# Mutating a nanobody against lysozyme

The target was lysozyme from Callosobruchus maculatus.

Target sequence: MAAPDKTAFRALAVYVMIAMVMSQEADQKCLGCICEAVSGCDTSSKCEGDKCGPYRISPAYWADAGKPTVNGESPDGATAYTNCVSDKSCAGSAVKAYMAKYKKDCNGDGVIDCDDFILIHLFGGDACTEHKLPGAVESRYEKCMKG

Starting nanobody (VHH), numbered sequentially along the chain: QVQLQESGGGLVQAGGSLRLSCAASERDERIKAMGWFRQGPGKEREFAAAIYLDANIAYYADSVKGRFTISRDNDKNTVYLQMNSLKPDDTAVYYCAAAKRGGYFSSDYPEVYNYWGQGTQVTVSS

Modelled complex:
């Protein structure tokens, strides 16, 4: 009588963990498509109004995300905000922290996924149910998510 | 409910300076940003400056950057707009505003502001 196939058991466990992660967090594809939608993932320190970096993060957003920093900078330093939001990795950490704090079903489809996270990114967690994506942002986001 | 009161407007010669004040009637820790908008004759209301209170970071419209400075009183619900090197194009009614939230749509959009003052006239003569 052959022993149970450990390869099949491991594949099932990995599948379950992947599904749980995709249903609960902003994954790397989602972060990439949010970035693409708001700036084309432009890594220059360019600002659009008071929102800066590839994720176009405002100072209030950064503070609400816990003021992450690069290179051990003090979060109260004069360059802490600018350095973080201009650095794709630090800015991505701010986005993840923000989403963990405010995630909810914004579009009312019964699932919390990237469609909700981009609304939260744009409007904050409190107001994300009251708005739709602007047309240009929506077009870039949808194109990115398909690819 | 928070009420905002502007003061410090008036008539000034081009090249001169004015300091506007905006006092909130009460402390509301939910307020995340305060800012100034202005509306010139025959124009739409436009953003001038804002300060993010928790981050202590100021943001300025390009048309006033380098000439205007927004600041706040650490122990009071008051923000200031120091306006230097004034030009006739700065003539406008200046409105103070306060916002309870951030996100992608931020301090330069009037729609994010929950409270507005009545406005104070600034007139810059040539």
């Amino acid at each position: 009588m052959a022993a149970p196939d450990k390869t099949a058991f491991r594949a099932l466990a990995v599948y379950v963990m992947i599904a749980m992660v995709m249903s609960q967090e902003a994954d790397q594809k989602c972060l990439g498509c949010i970035c693409e939608a708001v700036s084309g993932c432009d890594t220059s320190s360019k600002c659009e109004g008071d929102k800066c970096g590839p994720y176009r993060i405002s100072p209030a957003y950064w503070a609400d995300a816990g003021k992450p920093t690069v290179n051990g900078e003090s979060p109260d330093g004069a360059t802490a905000y600018t350095n973080c939001v201009s650095d794709k990795s630090c800015a991505g950490s701010a986005v993840k922290a923000y989403m963990a704090k405010y995630k909810k079903d914004c579009n009312g489809d019964g699932v919390i996924d990237c469609d909700d996270f981009i609304l939260i990114h744009l409007f904050g967690g409190d107001a994300c149910t009251e708005h739709k994506l602007p047309g240009a942002v929506e077009s870039r986001y949808e194109k990115c998510m398909k690819g | 409910q928070v009420q905002l009161q502007e003061s410090g407007g008036g008539l000034v010669q081009a090249g001169g300076s004015l300091r506007l004040s905006c006092a909130a009637s009460e402390r509301d820790e939910r307020i995340k940003a305060m800012g100034w908008f202005r509306q010139g004759p025959g124009k739409e209301r436009e953003f001038a400056a804002a300060i993010y209170l928790d981050a202590n970071i100021a943001y300025y419209a390009d048309s006033v950057k380098g000439r205007f400075t927004i600041s706040r009183d650490n122990d009071k619900n008051t923000v200031y707009l120091q306006m230097n090197s004034l030009k006739p194009d700065d003539t406008a009614v200046y409105y103070c505003a306060a916002a309870k939230r951030g996100g992608y749509f931020s301090s330069d959009y009037p729609e994010v502001y929950n409270y507005w003052g009545q406005g104070t006239q600034v007139t810059v003569s040539s």

Every structure and outcome here was a computer prediction, not a laboratory measurement.

## 1. Ser107 to Gly

Applied to this binder, Ser107 to Gly in CDR3 was predicted to be detrimental to binding. Glycine removed a hydroxyl and allowed the backbone more freedom. Neither design had a reliable pose on the target, so the loss could not be traced to a contact. The starting design remained the parent.

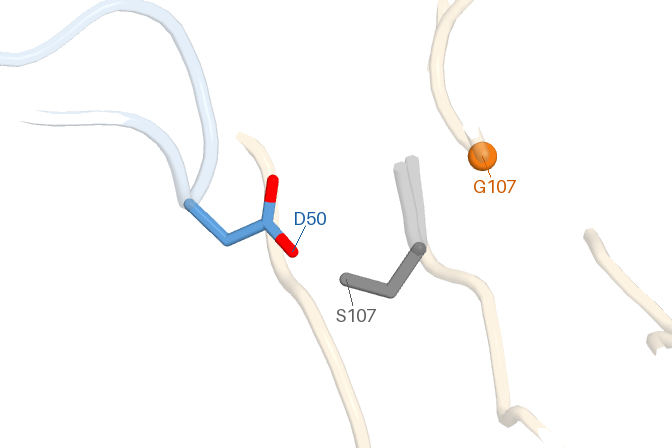
Ser107 to Gly near target Asp50, with the old side chain in gray, the new one in orange and target residues in blue. In every panel, a dashed line is a polar contact in that particular model; the description keeps to bonds found in a majority of the models.

## 2. Phe105 to Trp

The Phe105 to Trp mutant was expected to bind less avidly than the parent. This CDR3 position stayed aromatic but grew bulkier. Both poses were too uncertain to show whether the larger ring was at fault.

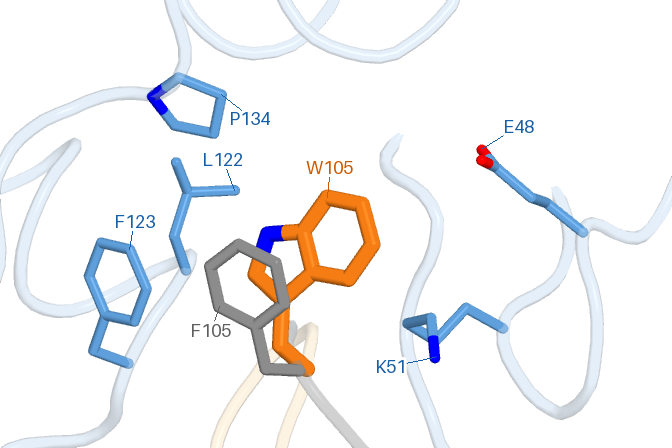
Phe105 to Trp, with target Glu48, Lys51, Leu122, Phe123 and Pro134.

## 3. Tyr52 to Thr

For Tyr52 to Thr in CDR2, the predicted result was a loss of binding relative to the parent. Threonine kept a hydroxyl but lacked the ring and reach of tyrosine. No dependable contacts were available for either residue.

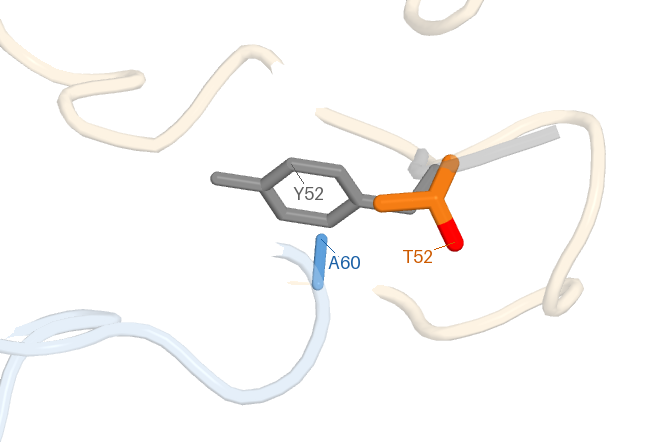
Tyr52 to Thr near target Ala60, with the old binder laid onto the new pose.

## 4. Arg101 to Ile, Phe105 to Ile and Ser106 to Asn

As I read the prediction, Arg101 to Ile, Phe105 to Ile and Ser106 to Asn together made little difference to binding. CDR3 lost a positive charge and a ring, and traded a hydroxyl for an amide. The pose stayed uncertain, and opposing effects could have cancelled. The parent was kept.

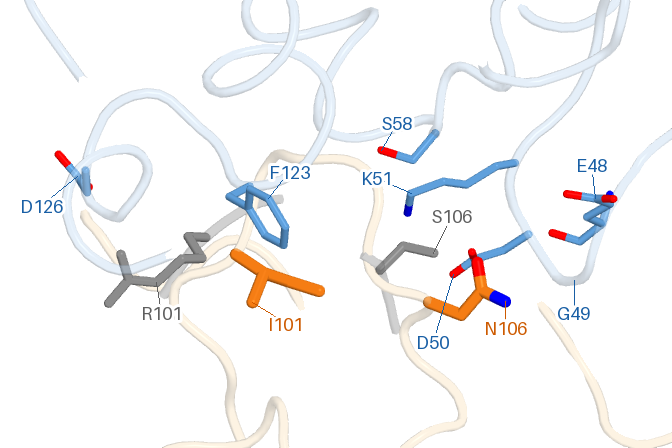
Arg101 to Ile and Ser106 to Asn, with target residues including Asp50, Lys51, Phe123 and Asp126.

## 5. Tyr52 to Leu

In this binder, Tyr52 to Leu was predicted to harm binding. Leucine offered CDR2 a hydrophobic side chain with neither ring nor hydroxyl. Without a settled pose, the importance of each feature was unclear.

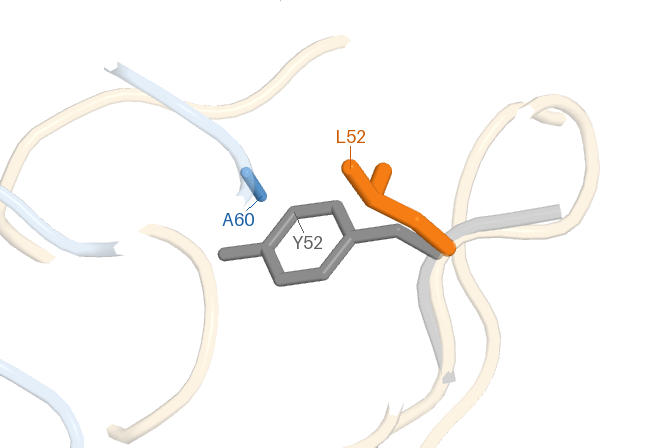
Tyr52 to Leu near target Ala60, with the old binder laid onto the new pose.

## 6. Ile57 to Thr

The Ile57 to Thr mutant was expected to bind more weakly than the parent. Threonine preserved the branched shape at this CDR2 position but was smaller and more polar. Lost hydrophobic surface was a possible cause, though neither design was placed firmly enough to tell.

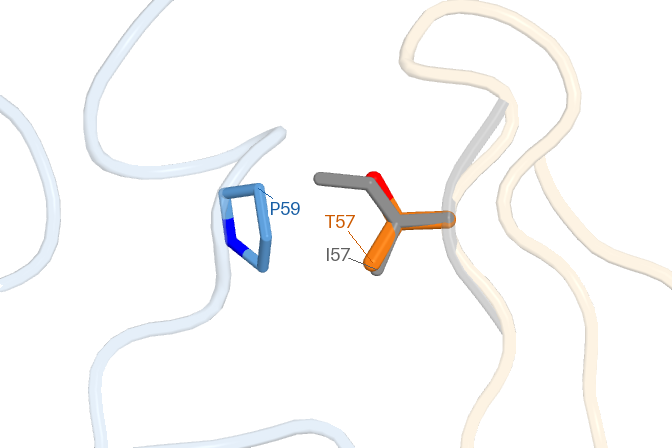
Ile57 to Thr near target Pro59, with the old binder laid onto the new pose.

## 7. Tyr52 to Gln

With Tyr52 to Gln, predicted binding fell below that of the parent. Glutamine could form hydrogen bonds, so that ability alone seemed insufficient to replace tyrosine. The pose remained unresolved.

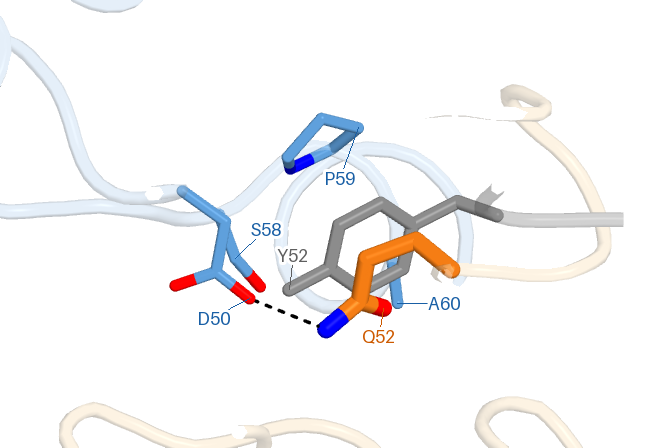
Tyr52 to Gln, with target Asp50, Ser58, Pro59 and Ala60.

## 8. Ile57 to His

I took Ile57 to His to be a loss for predicted binding. A polar ring replaced an aliphatic side chain. Together with the threonine result, this suggested a hydrophobic preference at binder position 57, although no reliable contacts supported the idea.

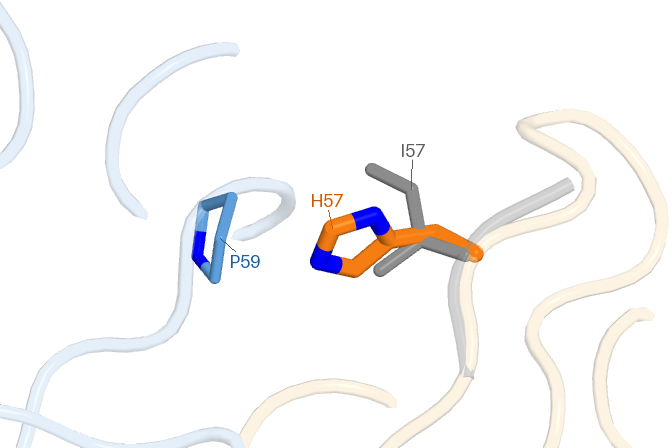
Ile57 to His near target Pro59, with the old binder laid onto the new pose.

## 9. Arg101 to Trp

Applied to the parent, Arg101 to Trp was predicted to be roughly neutral for binding. Exchanging a positive charge for a large aromatic group left the pose uncertain, suggesting that this CDR3 side chain was not what limited the design. The mutation was not retained.

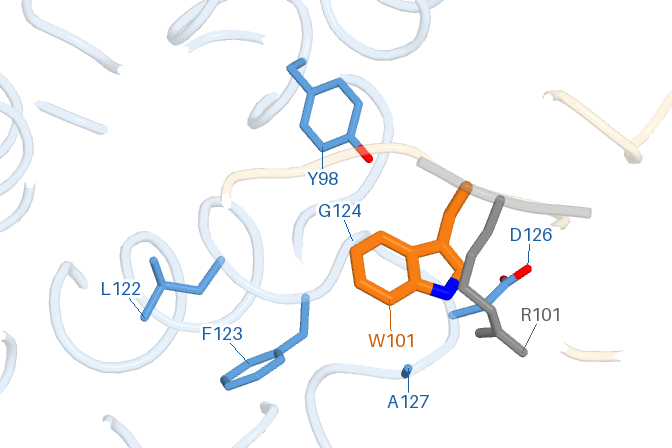
Arg101 to Trp, with target residues including Tyr98, Leu122, Phe123 and Asp126.

## 10. Tyr104 to Ser, Phe105 to Arg and Asp108 to Arg

The mutant combining Tyr104 to Ser, Phe105 to Arg and Asp108 to Arg was expected to bind less avidly than the parent. CDR3 lost two aromatic rings and became considerably more positive. With simultaneous changes and no trustworthy pose, no single mutation could be blamed.

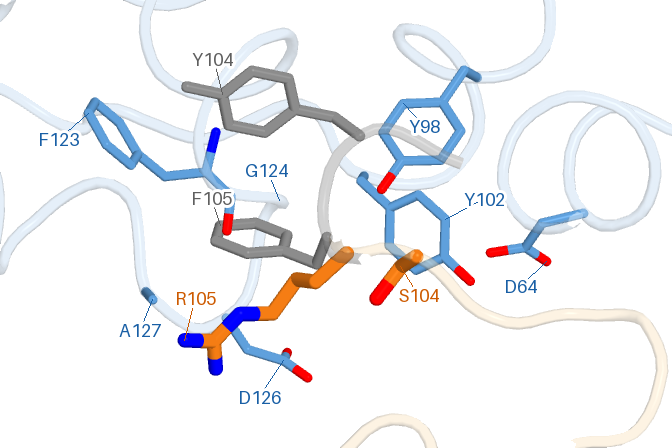
Tyr104 to Ser and Phe105 to Arg, with target residues including Asp64, Tyr98, Phe123 and Asp126, and the old binder laid onto the new pose.

## 11. Tyr52 to Ile

For Tyr52 to Ile, the computed result was weaker binding than the parent's. Again the contacts were undetermined. Polar and aliphatic replacements had both fared poorly, which pointed to a need for the size or aromatic ring of tyrosine.

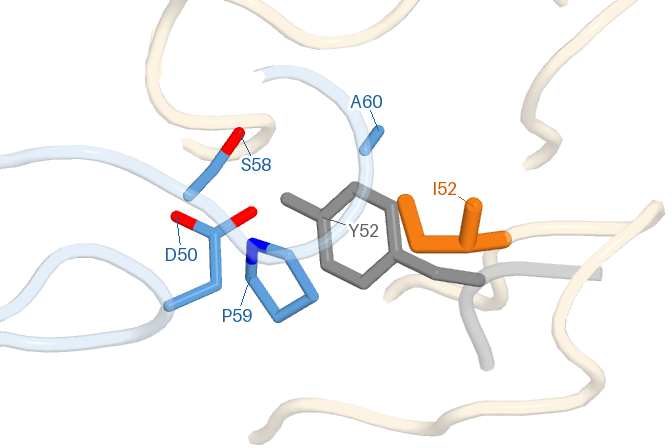
Tyr52 to Ile, with target Asp50, Ser58, Pro59 and Ala60.

## 12. Gly103 to Leu

As I read it, Gly103 to Leu in CDR3 was a predicted gain for binding. The mutant could be placed on the target, yet Leu103 made no consistent contact with it. Leucine may have acted indirectly by restricting the loop's shape, but the contacts did not explain the gain. This mutant became the parent.

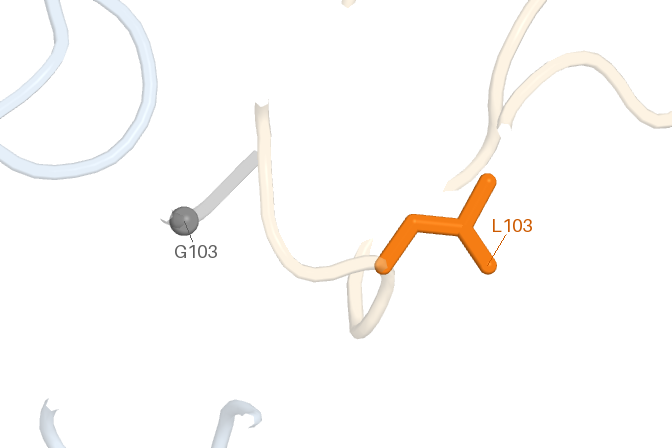
Gly103 to Leu, with the old binder laid onto the new pose and no target residue near enough to draw.

## 13. Asp108 to Leu

Applied to the new parent, Asp108 to Leu in CDR3 was predicted to benefit binding. The aspartate had lacked a stable partner, whereas leucine lightly brushed target Gly49 and Asp50. An uncharged, hydrophobic side chain plausibly sat more comfortably beside that acidic residue.

Contacts also shifted elsewhere. Binder Lys32 in CDR1 now packed against target Ala60 and formed a salt bridge with target Asp64, while binder Tyr59 in CDR2 moved from target Gly49 to Pro59. The gain may therefore have reflected a reseating of the whole binder. Leu108 was carried forward alongside Leu103.

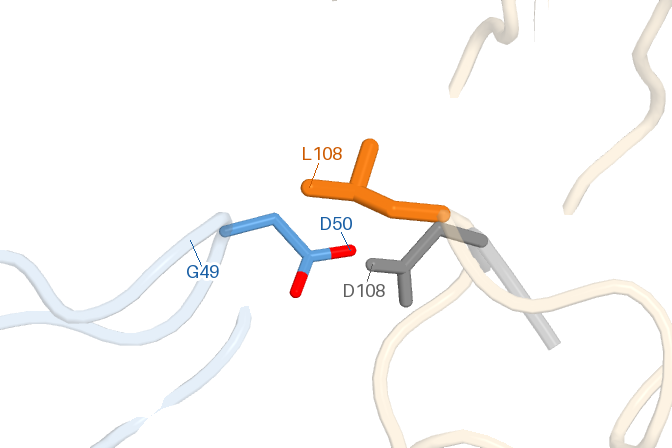
Asp108 to Leu, with target Gly49 and Asp50.

## 14. Gly102 to Ser, Leu103 to Ile and Phe105 to Leu

The mutant carrying Gly102 to Ser, Leu103 to Ile and Phe105 to Leu was expected to bind far less avidly than the parent. In the parent, binder Gly102 had no lasting contact, Leu103 grazed target Lys51 and Leu122, and binder Phe105 grazed the same lysine. The mutant had no reliable pose. Such light contacts hardly explained so large a loss, so the combination may have disturbed the shape of CDR3. It was discarded.

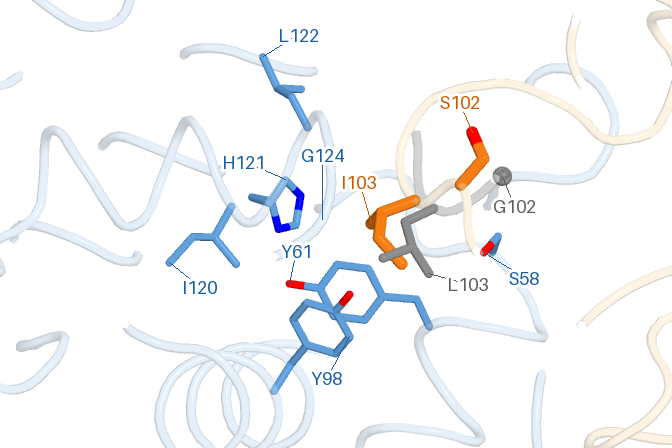
Leu103 to Ile and Gly102 to Ser, with target residues including Tyr61, Tyr98, His121 and Leu122.

## 15. Tyr104 to Ala

For Tyr104 to Ala in CDR3, the predicted result was a large loss of binding. Binder Tyr104 had packed against target Leu122, and its backbone had hydrogen-bonded to target Lys51 and to the backbone of Leu122. With alanine, the pose became uncertain. Alanine kept the same backbone groups, so the side chain probably helped hold them in place, and a methyl group offered little packing and no hydrogen bond in its stead. The parent was kept.

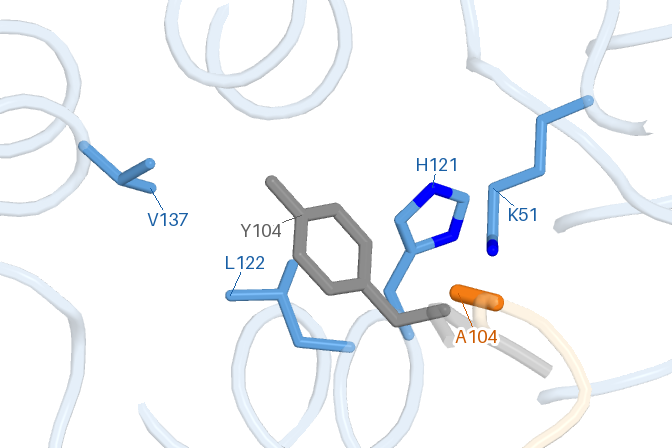
Tyr104 to Ala, with target Lys51, His121, Leu122 and Val137, and the mutant laid onto the parent's pose.

## 16. Asp54 to Glu, Leu103 to Gly and Tyr104 to Ser

I read Asp54 to Glu, Leu103 to Gly and Tyr104 to Ser together as a large predicted gain for binding. In CDR2, Asp54 had lain close to the like charge of target Asp64. Glu54 avoided that approach, perhaps through its longer reach, and kept a hydrogen bond from its backbone to target Lys67.

In CDR3, the restored Gly103 exchanged leucine's light contacts for a hydrogen bond between its backbone and target Tyr98. Binder Ser104 gave up tyrosine's contacts with target Leu122 but kept the backbone bond to target Lys51. Its hydroxyl bonded to the backbones of target Arg56 and Ser58, it packed against target Tyr61, and its backbone paired with that of target His121. Binder Phe105 gained a backbone bond to target Ser58 and packing against Ala60, while binder Ser106 settled against target Lys51.

Small residues apparently let the loop fit closely, with serine supplying a hydroxyl that alanine lacked. Still, no mutation was isolated, and Ser104 had also appeared in the unfavorable combination of mutant 10. All three changes passed into the new parent.

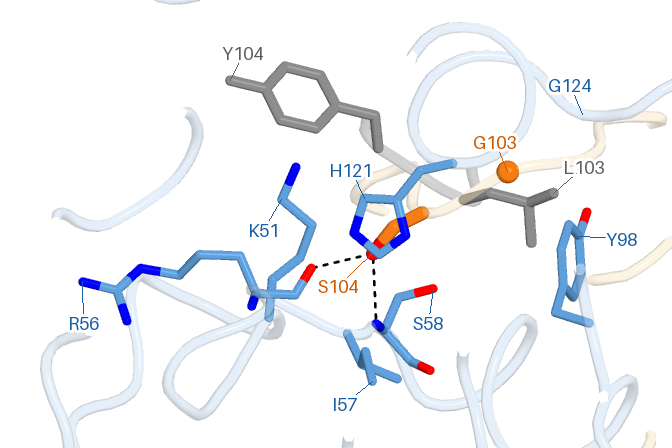
Tyr104 to Ser and Leu103 to Gly, with target residues including Lys51, Arg56, Ser58, Tyr98 and His121.

## 17. Ile57 to Leu, Tyr59 to His and Leu108 to Gly

Applied together, Ile57 to Leu, Tyr59 to His and Leu108 to Gly were predicted to be strongly detrimental to binding. Binder Leu57 packed against target Pro59 and Tyr81, as isoleucine had. Binder His59 kept tyrosine's contact with target Asp50 but lost the one with Pro59. Binder Gly108 lost leucine's packing against target Gly49 and Asp50, and binder Lys32 no longer rested on target Ala60. Thinner packing was the likely cause, though it could not be apportioned among the mutations. None was kept.

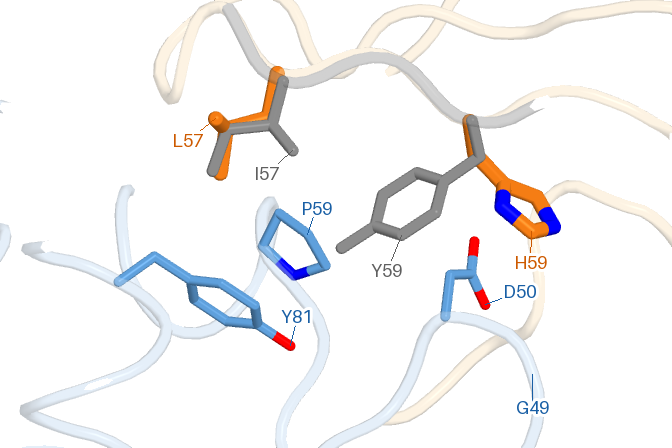
Tyr59 to His and Ile57 to Leu, with target Gly49, Asp50, Pro59 and Tyr81.

## 18. Tyr52 to Leu

On this parent, the Tyr52 to Leu mutant was expected to bind far less avidly. Binder Tyr52 had hydrogen-bonded to target Asp50 and packed against Asp50, Pro59 and Ala60, whereas the mutant had no dependable pose. Tyrosine seemed to serve both the acidic residue and the nonpolar patch through a rigid ring tipped with a hydroxyl, a combination missing from every replacement tried. The parent was retained.

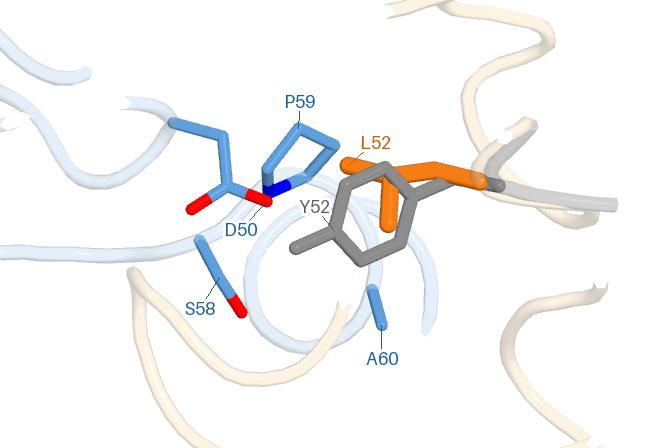
Tyr52 to Leu, with target Asp50, Ser58, Pro59 and Ala60, and the mutant laid onto the parent's pose.

## What the target favored

Mutant 16 was the best design, with a confidently modelled interface and far better predicted binding than the start. It differed from the start by Asp54 to Glu, Tyr104 to Ser and Asp108 to Leu.

Final sequence: QVQLQESGGGLVQAGGSLRLSCAASERDERIKAMGWFRQGPGKEREFAAAIYLEANIAYYADSVKGRFTISRDNDKNTVYLQMNSLKPDDTAVYYCAAAKRGGSFSSLYPEVYNYWGQGTQVTVSS

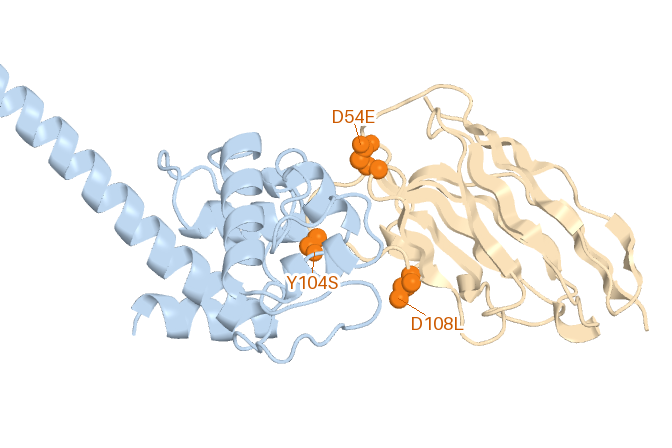
The final complex, with the target in pale blue, the binder in pale orange and the side chains that differ from the start as orange spheres.

The predictions favored hydrogen-bond donors around target Asp50, supplied by binder Tyr52, Ser106 and Ser107, with hydrophobic Leu108 alongside. Around target Pro59 they favored aromatic and nonpolar packing from binder Tyr52, Ala55, Ile57 and Tyr59. Binder Lys32 provided a positive partner for target Asp64, while binder Glu54 bonded to target Lys67 through its backbone.

In CDR3, the best model used compact Gly103 and hydroxyl-bearing Ser104 to lay a network of hydrogen bonds onto target Lys51, Arg56, Ser58, Tyr98 and His121, with binder Phe105 against target Ala60. That arrangement was supported as a combination, since leucine at binder position 103 had helped in an earlier setting.

The predictions argued against replacing binder Tyr52, putting polar residues at 57, trimming 104 to alanine or 107 to glycine, and keeping aspartate at 108 beside the target's acidic loop.